# Side-chain swaps in a nanobody against a Croceicoccus antitoxin protein

Our target is the antitoxin Xre/MbcA/ParS-like toxin-binding domain-containing protein from Croceicoccus pelagius.

Target sequence: MLSANVAIGIRQVTRNFLYSPAELTDRLDLHFNEATVLKLNKLKTRALLSSIVDDLRVIVGDRSVVNWIRASNPSFEGRSAIEVMLGDAHGVERVQRYVKAVAINPW

Starting nanobody, numbered sequentially along the chain: DVQLQESGGGSVQAGGSLTLSCTASGLLVDGLLMGWYRQAPGKERELIATILSNGRTKYKDSVQGRFIITRDNTGDNTKSTVTLQMNRLKPEDTAVYYCNTKDPLSGVQTWGQGTRVTVSS

Backbone model:
């Protein structure tokens, strides 16, 4: 488990929300080649995508996560988040920073 | 797109209570911020209360403790209803109250037609 300073098991749940590759494929509704391009077996990529999924669940709810990831977004010059993640160098990091910023202040 | 149906409002004496309701209809409306702004004559429209998809709320300081916003996202994602319970109303609460939705990620907003609330001394 984590350091001795973790107060109770409930708090540690948020620290290690690392979804498996299969869970990320399901929650983001990834096509086979999208999963391949994202290289879901890399730990850093899984951590970033897990952060994105968890923040989106809080902001828009479980049912809207897939729609948001695929919708045209003015913040990405009209592209969807999935297009940015697949097409840009460091696209997953860009999307993660964007979603995290909204999660901190969604108002 | 998003359609808003507002109800409630009216006139009440100071100290009384009123309930406003707003139903948003459309694709994936349960993911939107929903709430109310109000505008008194000659004043700017101001945020009164808003509620996130997950139930977190934000209130204008002057209504905190008196107004309660709640949200019902049950069923499918094509309808969401918010209710504003307004208690201990004051003449200063007299305004037109506008239901509002906001996509928290894109910032796109939709506004209701407005519901008049009058609080007399």
């Amino acid at each position: 488990m984590l350091s001795a300073n973790v107060a109770i098991g409930i708090r540690q749940v948020t620290r290690n929300f690392l979804y498996s590759p299969a869970e990320l494929t399901d929650r983001l509704d990834l096509h086979f080649n999208e999963a391949t391009v994202l290289k879901l077996n890399k730990l850093k990529t899984r951590a970033l995508l897990s952060s994105i999924v968890d923040d989106l669940r809080v902001i828009v709810g479980d049912r809207s996560v897939v729609n948001w990831i695929r919708a045209s977004n003015p913040s990405f010059e009209g592209r969807s988040a999935i297009e940015v993640m697949l097409g840009d160098a460091h696209g997953v990091e860009r999307v993660q920073r964007y979603v995290k910023a909204v999660a901190i202040n969604p108002w | 797109d998003v359609q808003l149906q507002e109800s409630g409002g009216g006139s009440v004496q100071a100290g009384g209570s009123l309930t406003l309701s707003c139903t948003a209809s459309g694709l994936l409306v349960d993911g939107l911020l929903m709430g109310w702004y109000r505008q008194a004559p000659g004043k700017e429209r101001e945020l009164i209360a808003t509620i996130l998809s997950n139930g977190r709320t934000k209130y204008k300081d002057s209504v905190q403790g008196r107004f309660i916003i709640t949200r019902d996202n049950t069923g499918d994602n094509t309808k969401s209803t918010v209710t504003l319970q307004m208690n201990r109303l004051k003449p200063e609460d007299t305004a037109v109250y506008y239901c509002n939705t906001k996509d928290p990620l894109s910032g796109v907003q939709t506004w209701g037609q407005g519901t008049r609330v009058t609080v007399s001394s």

Every structure here is predicted, and every statement about binding is drawn from those predictions, with nothing measured.

## Lysine 58 to asparagine

We begin with the starting nanobody as our reference, the best design so far. The first candidate swaps its lysine 58 to asparagine, in the CDR2 loop, where the lysine rests against the target's Trp107.

The modelled interaction gets weaker, so we keep lysine. The candidate has no reliable predicted placement, but asparagine may be too short to cover the tryptophan ring as lysine's hydrocarbon stem can.

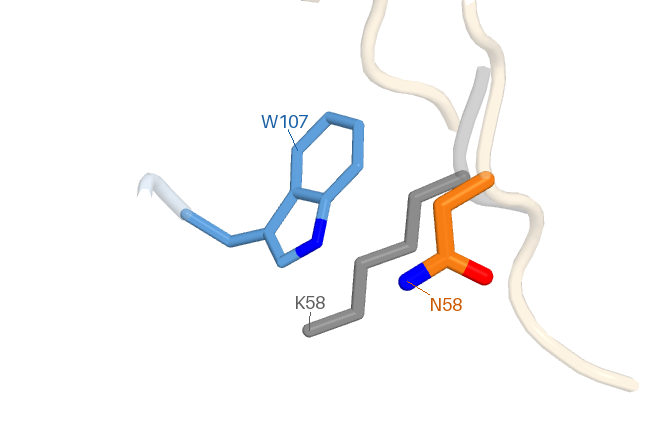
Lysine 58 to asparagine, laid onto the reference pose near the target's Trp107, with the old side chain gray, the new one orange and the target blue. These views use one predicted model apiece and draw its polar contacts as dashes; the text counts only contacts that most of the models share.

## Glycine 31 to valine

In CDR1, we swap glycine 31 to valine. The glycine only grazes the target's Ile59, Val60 and Ser64.

This makes the modelled interaction much weaker, and the reference stays. The pose is too uncertain to supply contacts. Valine branches right beside the backbone, which the loop may accommodate poorly here.

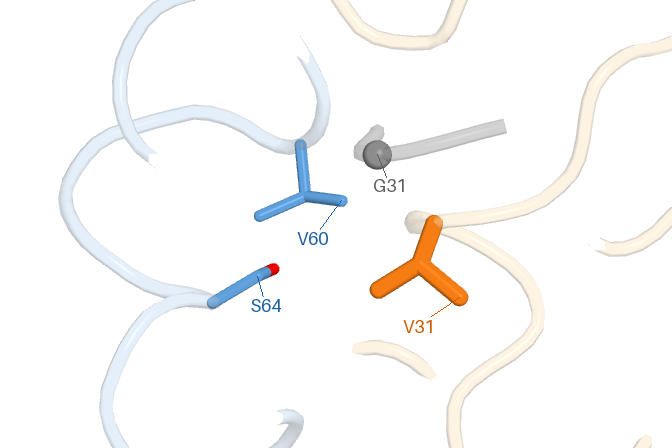
Glycine 31 to valine, beside the target's Val60 and Ser64.

## Leucine 52 to proline, asparagine 54 to alanine

Now take two CDR2 swaps together: leucine 52 to proline and asparagine 54 to alanine. The leucine lies against the target's Pro106 and Trp107, while the asparagine brushes its Val58.

We get a far weaker modelled interaction and keep neither. No dependable pose emerges. Proline could distort the loop while giving up leucine's nonpolar reach, but we cannot separate the two swaps.

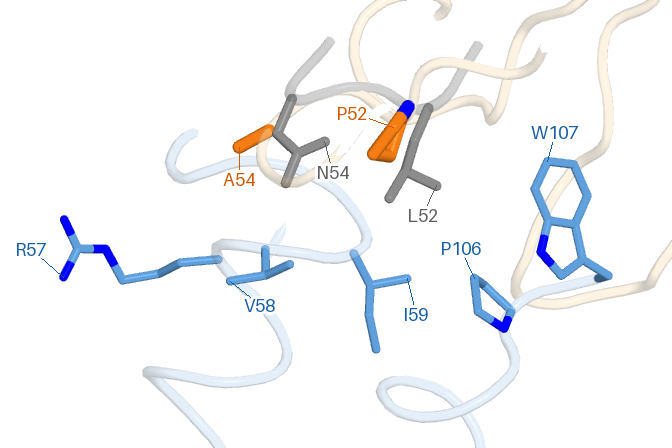
Leucine 52 to proline and asparagine 54 to alanine, near the target's Val58, Pro106 and Trp107.

## Leucine 52 to phenylalanine, serine 53 to threonine

This candidate changes leucine 52 to phenylalanine and serine 53 to threonine. Next to the leucine's contact with target Pro106 and Trp107, the serine lightly touches target Ile59, Val60 and Gly61.

The modelled interaction weakens sharply, leaving the reference in place. Without a trustworthy pose, we can only suggest that added bulk at either position crowds CDR2.

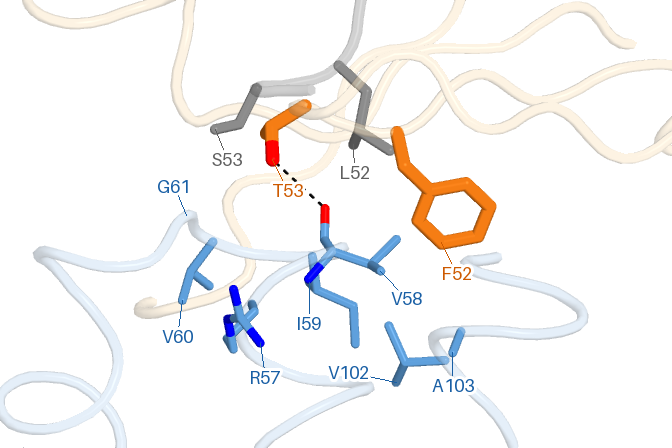
Leucine 52 to phenylalanine and serine 53 to threonine, with the target's Val58, Ile59, Val60 and Gly61.

## Leucine 28 to phenylalanine, proline 104 to phenylalanine

Next come leucine 28 to phenylalanine in CDR1 and proline 104 to phenylalanine in CDR3. The leucine sits against the target's Asn67, and the proline against its Ile59.

The modelled interaction gets stronger, and this candidate becomes the reference. Phe28 still meets Asn67, while Phe104 spreads across the target's Ile59, Val60, Val102 and Pro106. The binder's Leu105 gains contact with target Ala71 and Asn73 but loses its backbone hydrogen bond to target Tyr98. The binder's Lys102 also loses its hydrogen bond to the backbone of target Trp107. Wider nonpolar coverage plausibly outweighs those losses, though this pair alone cannot tell us which swap matters.

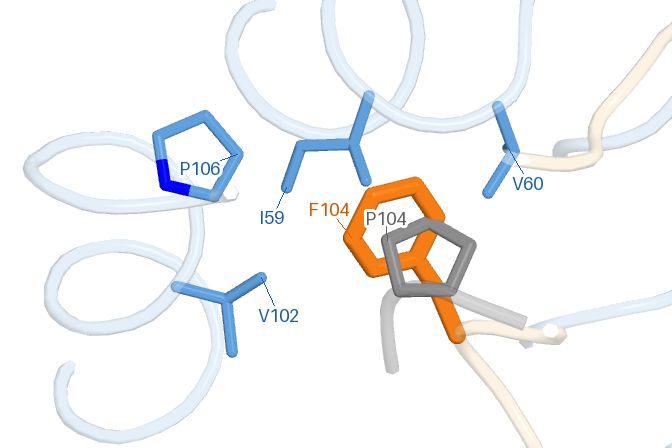
Proline 104 to phenylalanine, among the target's Ile59, Val60, Val102 and Pro106.

## Glycine 31 to lysine, lysine 102 to arginine

Here we swap glycine 31 to lysine and, in CDR3, lysine 102 to arginine. Both old residues make only glancing contact, the glycine with target Ile59, Val60 and Ser64, the lysine with target Pro106 and Trp107.

The result is a much weaker modelled interaction, and both swaps are dropped. The binder's placement is uncertain. A positive charge at 31 might be unwelcome near the target's Arg63, although the swap at 102 could also contribute.

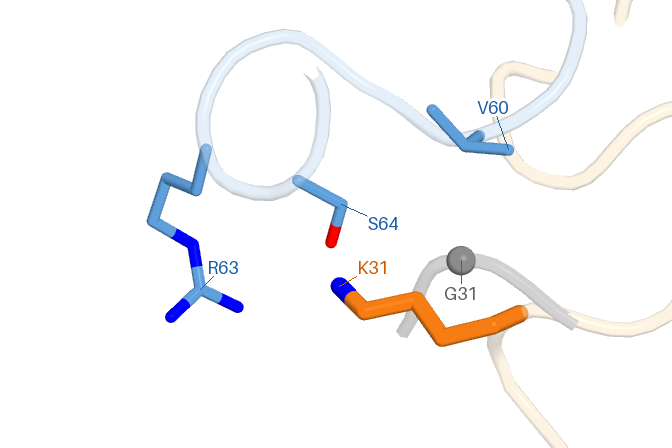
Glycine 31 to lysine, near the target's Val60, Arg63 and Ser64.

## Leucine 105 to valine

Consider leucine 105 to valine, in CDR3. The leucine presses against the target's Trp68, Ala71 and Asn73.

With valine the modelled interaction grows stronger, so we carry it forward. Val105 holds on to just Trp68, but the backbone of the binder's Phe104 now forms a hydrogen bond with that same tryptophan. Perhaps the shorter side chain lets the loop settle more snugly.

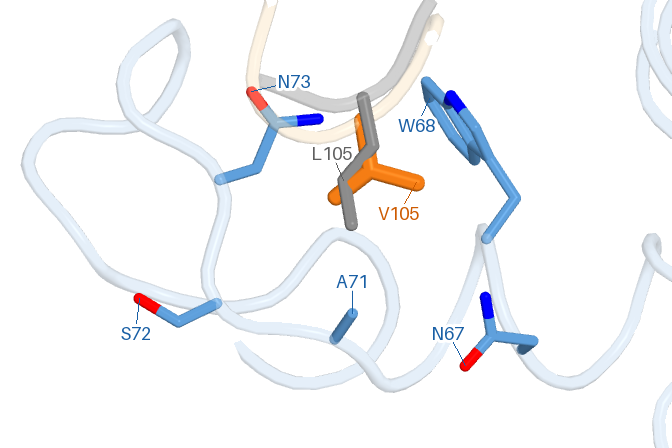
Leucine 105 to valine, beside the target's Trp68, Ala71 and Asn73.

## Phenylalanine 104 to proline

We now swap phenylalanine 104 to proline, its starting identity. The ring covers target Ile59, Val60, Val102 and Pro106, and the backbone bonds to target Trp68.

The modelled interaction becomes far weaker, so phenylalanine stays. Proline reaches only Ile59 and Val60, and the Trp68 bond disappears, although the binder's Lys102 regains its bond to the backbone of target Trp107. This isolates position 104 and suggests that its ring contributes to the earlier paired gain.

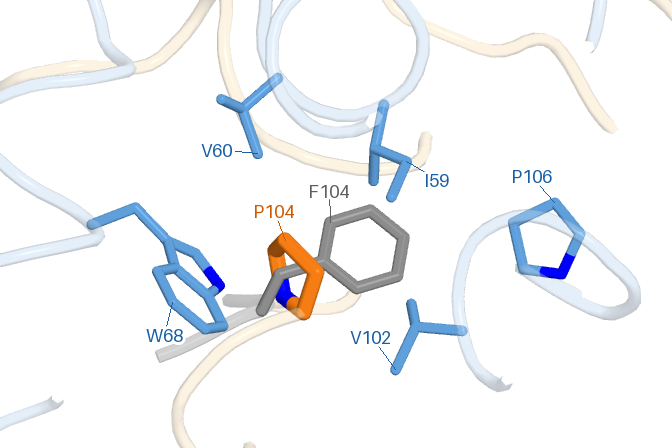
Phenylalanine 104 to proline, with the target's Ile59, Val60, Trp68, Val102 and Pro106.

## Aspartate 30 to serine

Back in CDR1, the swap is aspartate 30 to serine. The aspartate forms a salt bridge with the target's Arg63.

Serine leaves the modelled interaction much weaker, and we retain aspartate. The prediction settles on no convincing pose. The likely cause is that a neutral hydroxyl cannot replace the charge pairing.

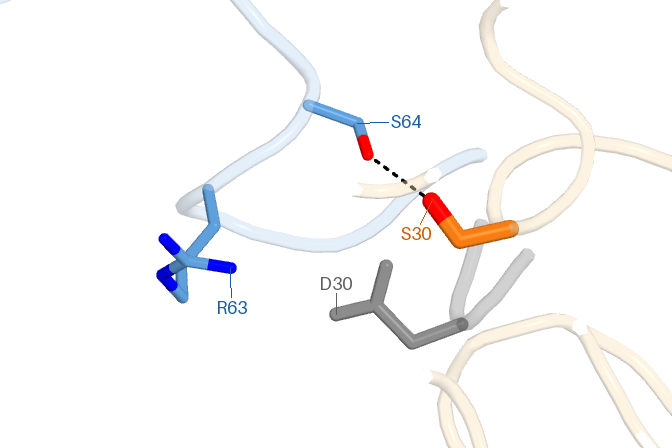
Aspartate 30 to serine, near the target's Arg63 and Ser64.

## Aspartate 30 to asparagine, serine 106 to threonine

This candidate combines aspartate 30 to asparagine with serine 106 to threonine in CDR3. The aspartate pairs with target Arg63, and the serine skims target Pro74.

Again the modelled interaction is far weaker, and the reference holds. We have no reliable contacts to inspect. Asparagine keeps roughly aspartate's shape without its charge, so the result fits a need for the salt bridge, though threonine may share the blame.

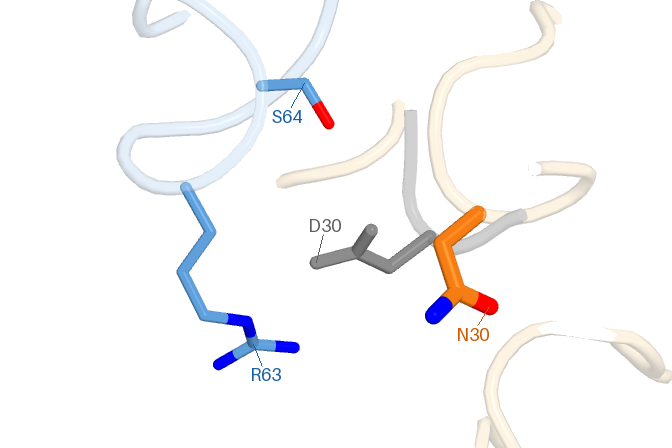
Aspartate 30 to asparagine, beside the target's Arg63 and Ser64.

## Asparagine 54 to tyrosine

What about asparagine 54 to tyrosine? In the current reference, this CDR2 asparagine leans on the target's Val58.

The modelled interaction comes out weaker, so asparagine remains. Yet tyrosine keeps the Val58 contact and adds a hydrogen bond to target Arg57. The contacts do not explain this result.

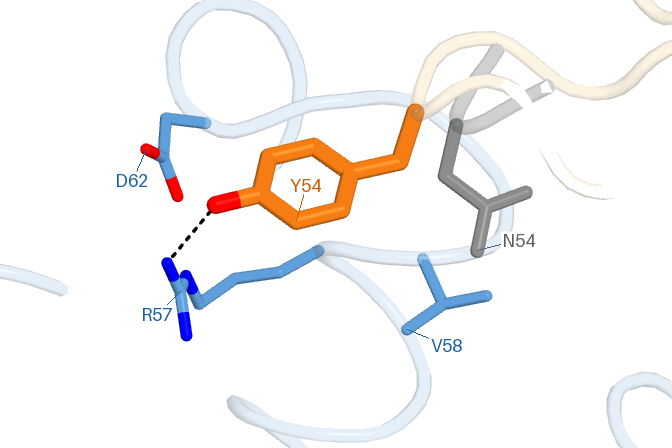
Asparagine 54 to tyrosine, with the target's Arg57, Val58 and Asp62.

## Glycine 31 to tyrosine

Our next swap is glycine 31 to tyrosine. The glycine still hardly reaches the target's Ile59, Val60 and Ser64.

This time the modelled interaction strengthens, giving us a new reference. Tyr31 lies against target Val60, Asn67 and Trp68 and hydrogen-bonds to the Asn67 backbone. The binder's Asp30, Leu33 and Leu47 gain contact with target Ser64, Pro106 and Trp107, respectively. Meanwhile its Phe28, Arg56 and Phe104 let go of target Asn67, Trp107 and Val60, in that order.

So there is room at 31. A flat ring with a hydroxyl apparently uses it in a way that valine and lysine, tried in earlier references, do not.

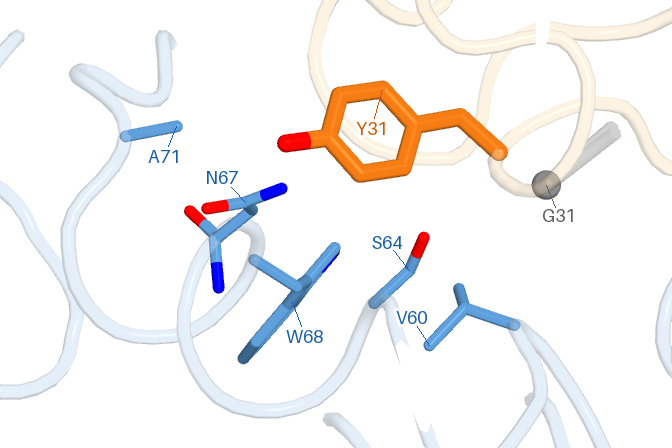
Glycine 31 to tyrosine, with the old binder laid onto the new pose near the target's Val60, Asn67 and Trp68.

## Leucine 52 to serine

In CDR2, we change leucine 52 to serine. The leucine now nestles against the target's Val58, Ile59 and Pro106.

A much weaker modelled interaction follows, and leucine stays. Serine trades that packing for a hydrogen bond to the Val58 backbone. The binder's Phe104 picks up target Leu56 and Val60 but loses its bond to target Trp68. A polar contact seems a poor substitute for filling this nonpolar patch.

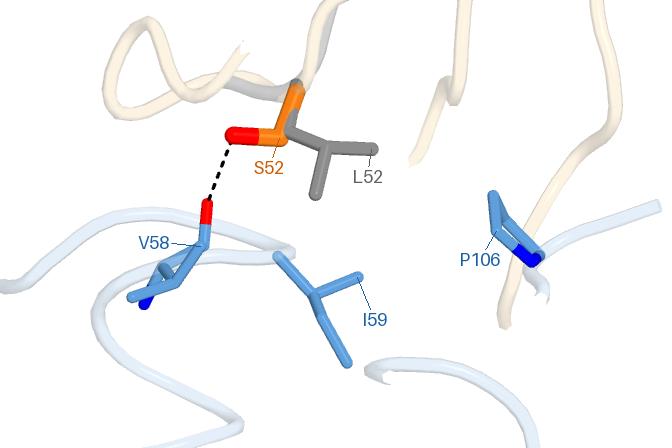
Leucine 52 to serine, among the target's Val58, Ile59 and Pro106.

## Serine 53 to threonine, serine 106 to leucine

Now we pair serine 53 to threonine with serine 106 to leucine. Ser53 touches target Val60 and makes a backbone-to-backbone hydrogen bond with target Ile59, while Ser106 just reaches target Pro74.

Together they make the modelled interaction far weaker, and neither is kept. Thr53 retains Val60 but loses the backbone bond, and Leu106 settles against Pro74. The binder's Lys102 gains a bond to the backbone of target Trp107, and its Phe104 reaches target Pro106. However, its Leu33, Leu47 and Leu52 lose target Pro106, Trp107 and Ile59, respectively. Threonine's branch may displace CDR2, but neither swap is tested alone.

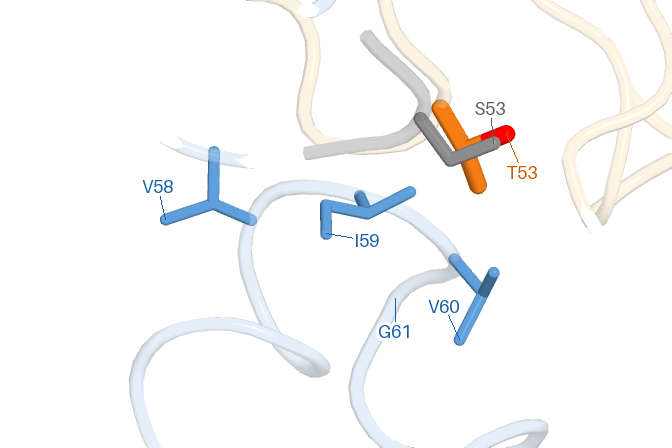
Serine 53 to threonine, along the target's Val58, Ile59, Val60 and Gly61.

## Phenylalanine 104 to proline, with tyrosine 31 present

We revisit phenylalanine 104 to proline. Phe104 now contacts the target's Ile59, Trp68, Tyr98 and Val102, with its backbone bonded to Trp68.

Once more the modelled interaction weakens greatly, and the reference stands. This time the binder cannot be placed with confidence. Its Tyr31 apparently does not make up for the missing ring.

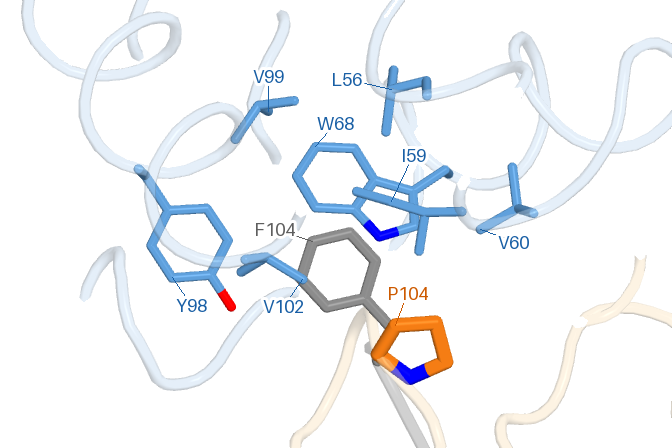
Phenylalanine 104 to proline, among the target's Ile59, Trp68, Tyr98 and Val102.

## Leucine 52 to tryptophan, serine 53 to alanine

Here the swaps are leucine 52 to tryptophan and serine 53 to alanine. The leucine covers target Val58, Ile59 and Pro106, while the serine meets target Val60 and bonds to the Ile59 backbone.

The modelled interaction gets weaker, so we keep the reference. Both new residues preserve the packing partners, but the backbone bond goes. Elsewhere, the binder's Thr50 hydrogen-bonds to target Trp107, its Asn100 touches that residue, and its Lys102 bonds to the backbone of target Pro106. Either swap might shift CDR2 enough to outweigh these additions.

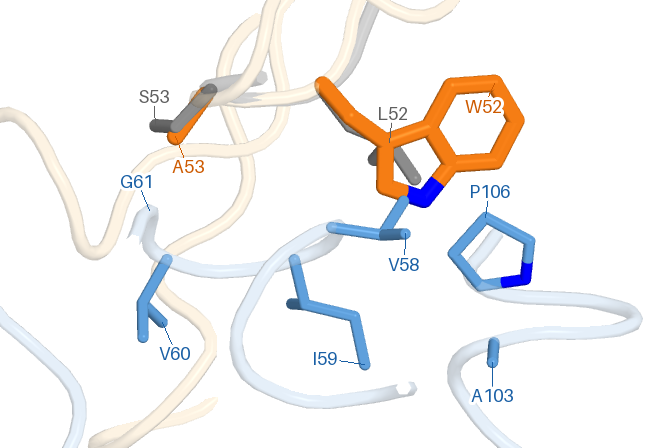
Leucine 52 to tryptophan and serine 53 to alanine, near the target's Val58, Ile59, Val60 and Pro106.

## Threonine 50 to isoleucine, serine 53 to alanine

This CDR2 candidate takes threonine 50 to isoleucine and serine 53 to alanine. The threonine rests on target Trp107, and the serine touches target Val60 while bonding to the backbone of target Ile59.

The modelled interaction turns much weaker, and both swaps are discarded. No credible pose is available to explain why. Each swap removes a hydroxyl that might help shape the loop, but we cannot assign the loss to either.

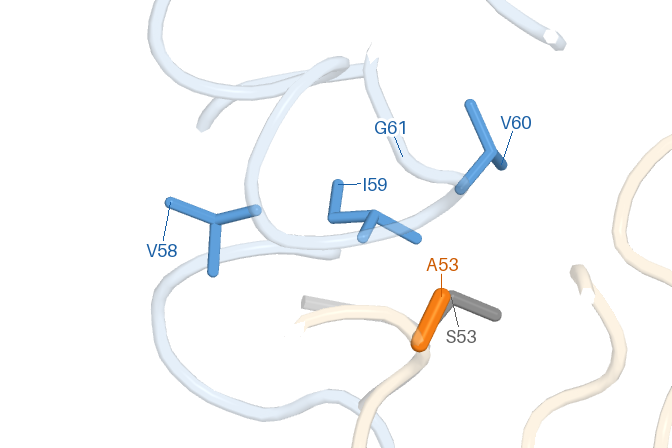
Serine 53 to alanine, beside the target's Val58, Ile59, Val60 and Gly61.

## The resulting design and what the predictions favor

The best design overall carries leucine 28 to phenylalanine, glycine 31 to tyrosine, proline 104 to phenylalanine and leucine 105 to valine. Its modelled interaction is much stronger than the starting nanobody's, and its interface is predicted with confidence.

Final sequence: DVQLQESGGGSVQAGGSLTLSCTASGLFVDYLLMGWYRQAPGKERELIATILSNGRTKYKDSVQGRFIITRDNTGDNTKSTVTLQMNRLKPEDTAVYYCNTKDFVSGVQTWGQGTRVTVSS

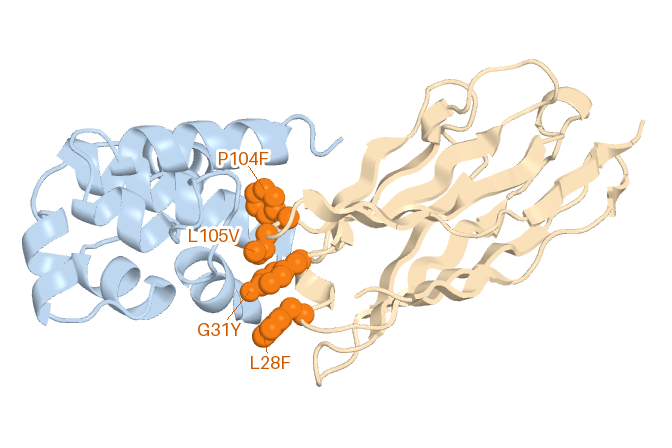
The whole final complex, with the target pale blue, the binder pale orange and the side chains that differ from the start as orange spheres.

So what does this target want? The predictions favor aromatic rings around its Trp68. The binder's Tyr31 also reaches target Val60 and Asn67, and its Phe104 covers target Ile59, Tyr98 and Val102. Next door at binder position 105, compact valine is preferred to leucine. The value of the binder's Phe28 remains unproven.

They also favor a negative charge at binder position 30, facing the target's Arg63, which the framework's Thr74, Gly75 and Asn77 help to hold. In CDR2 they favor a medium-sized nonpolar leucine at 52, with Ser53 and Asn54 bonding backbone to backbone with target Ile59 and Val58. Near the target's C-terminus, the binder's Leu33 meets Pro106, its Leu47 and Thr50 meet Trp107, and its long Lys58 bonds to the Ile104 backbone.

The predictions argue against neutralizing binder position 30, or placing valine at 31, serine at 52, tyrosine at 54, asparagine at 58 or proline at 104. Every candidate that alters the binder's Ser53 also fares worse, though always alongside another swap, so the predictions favor leaving that stretch of CDR2 as it is.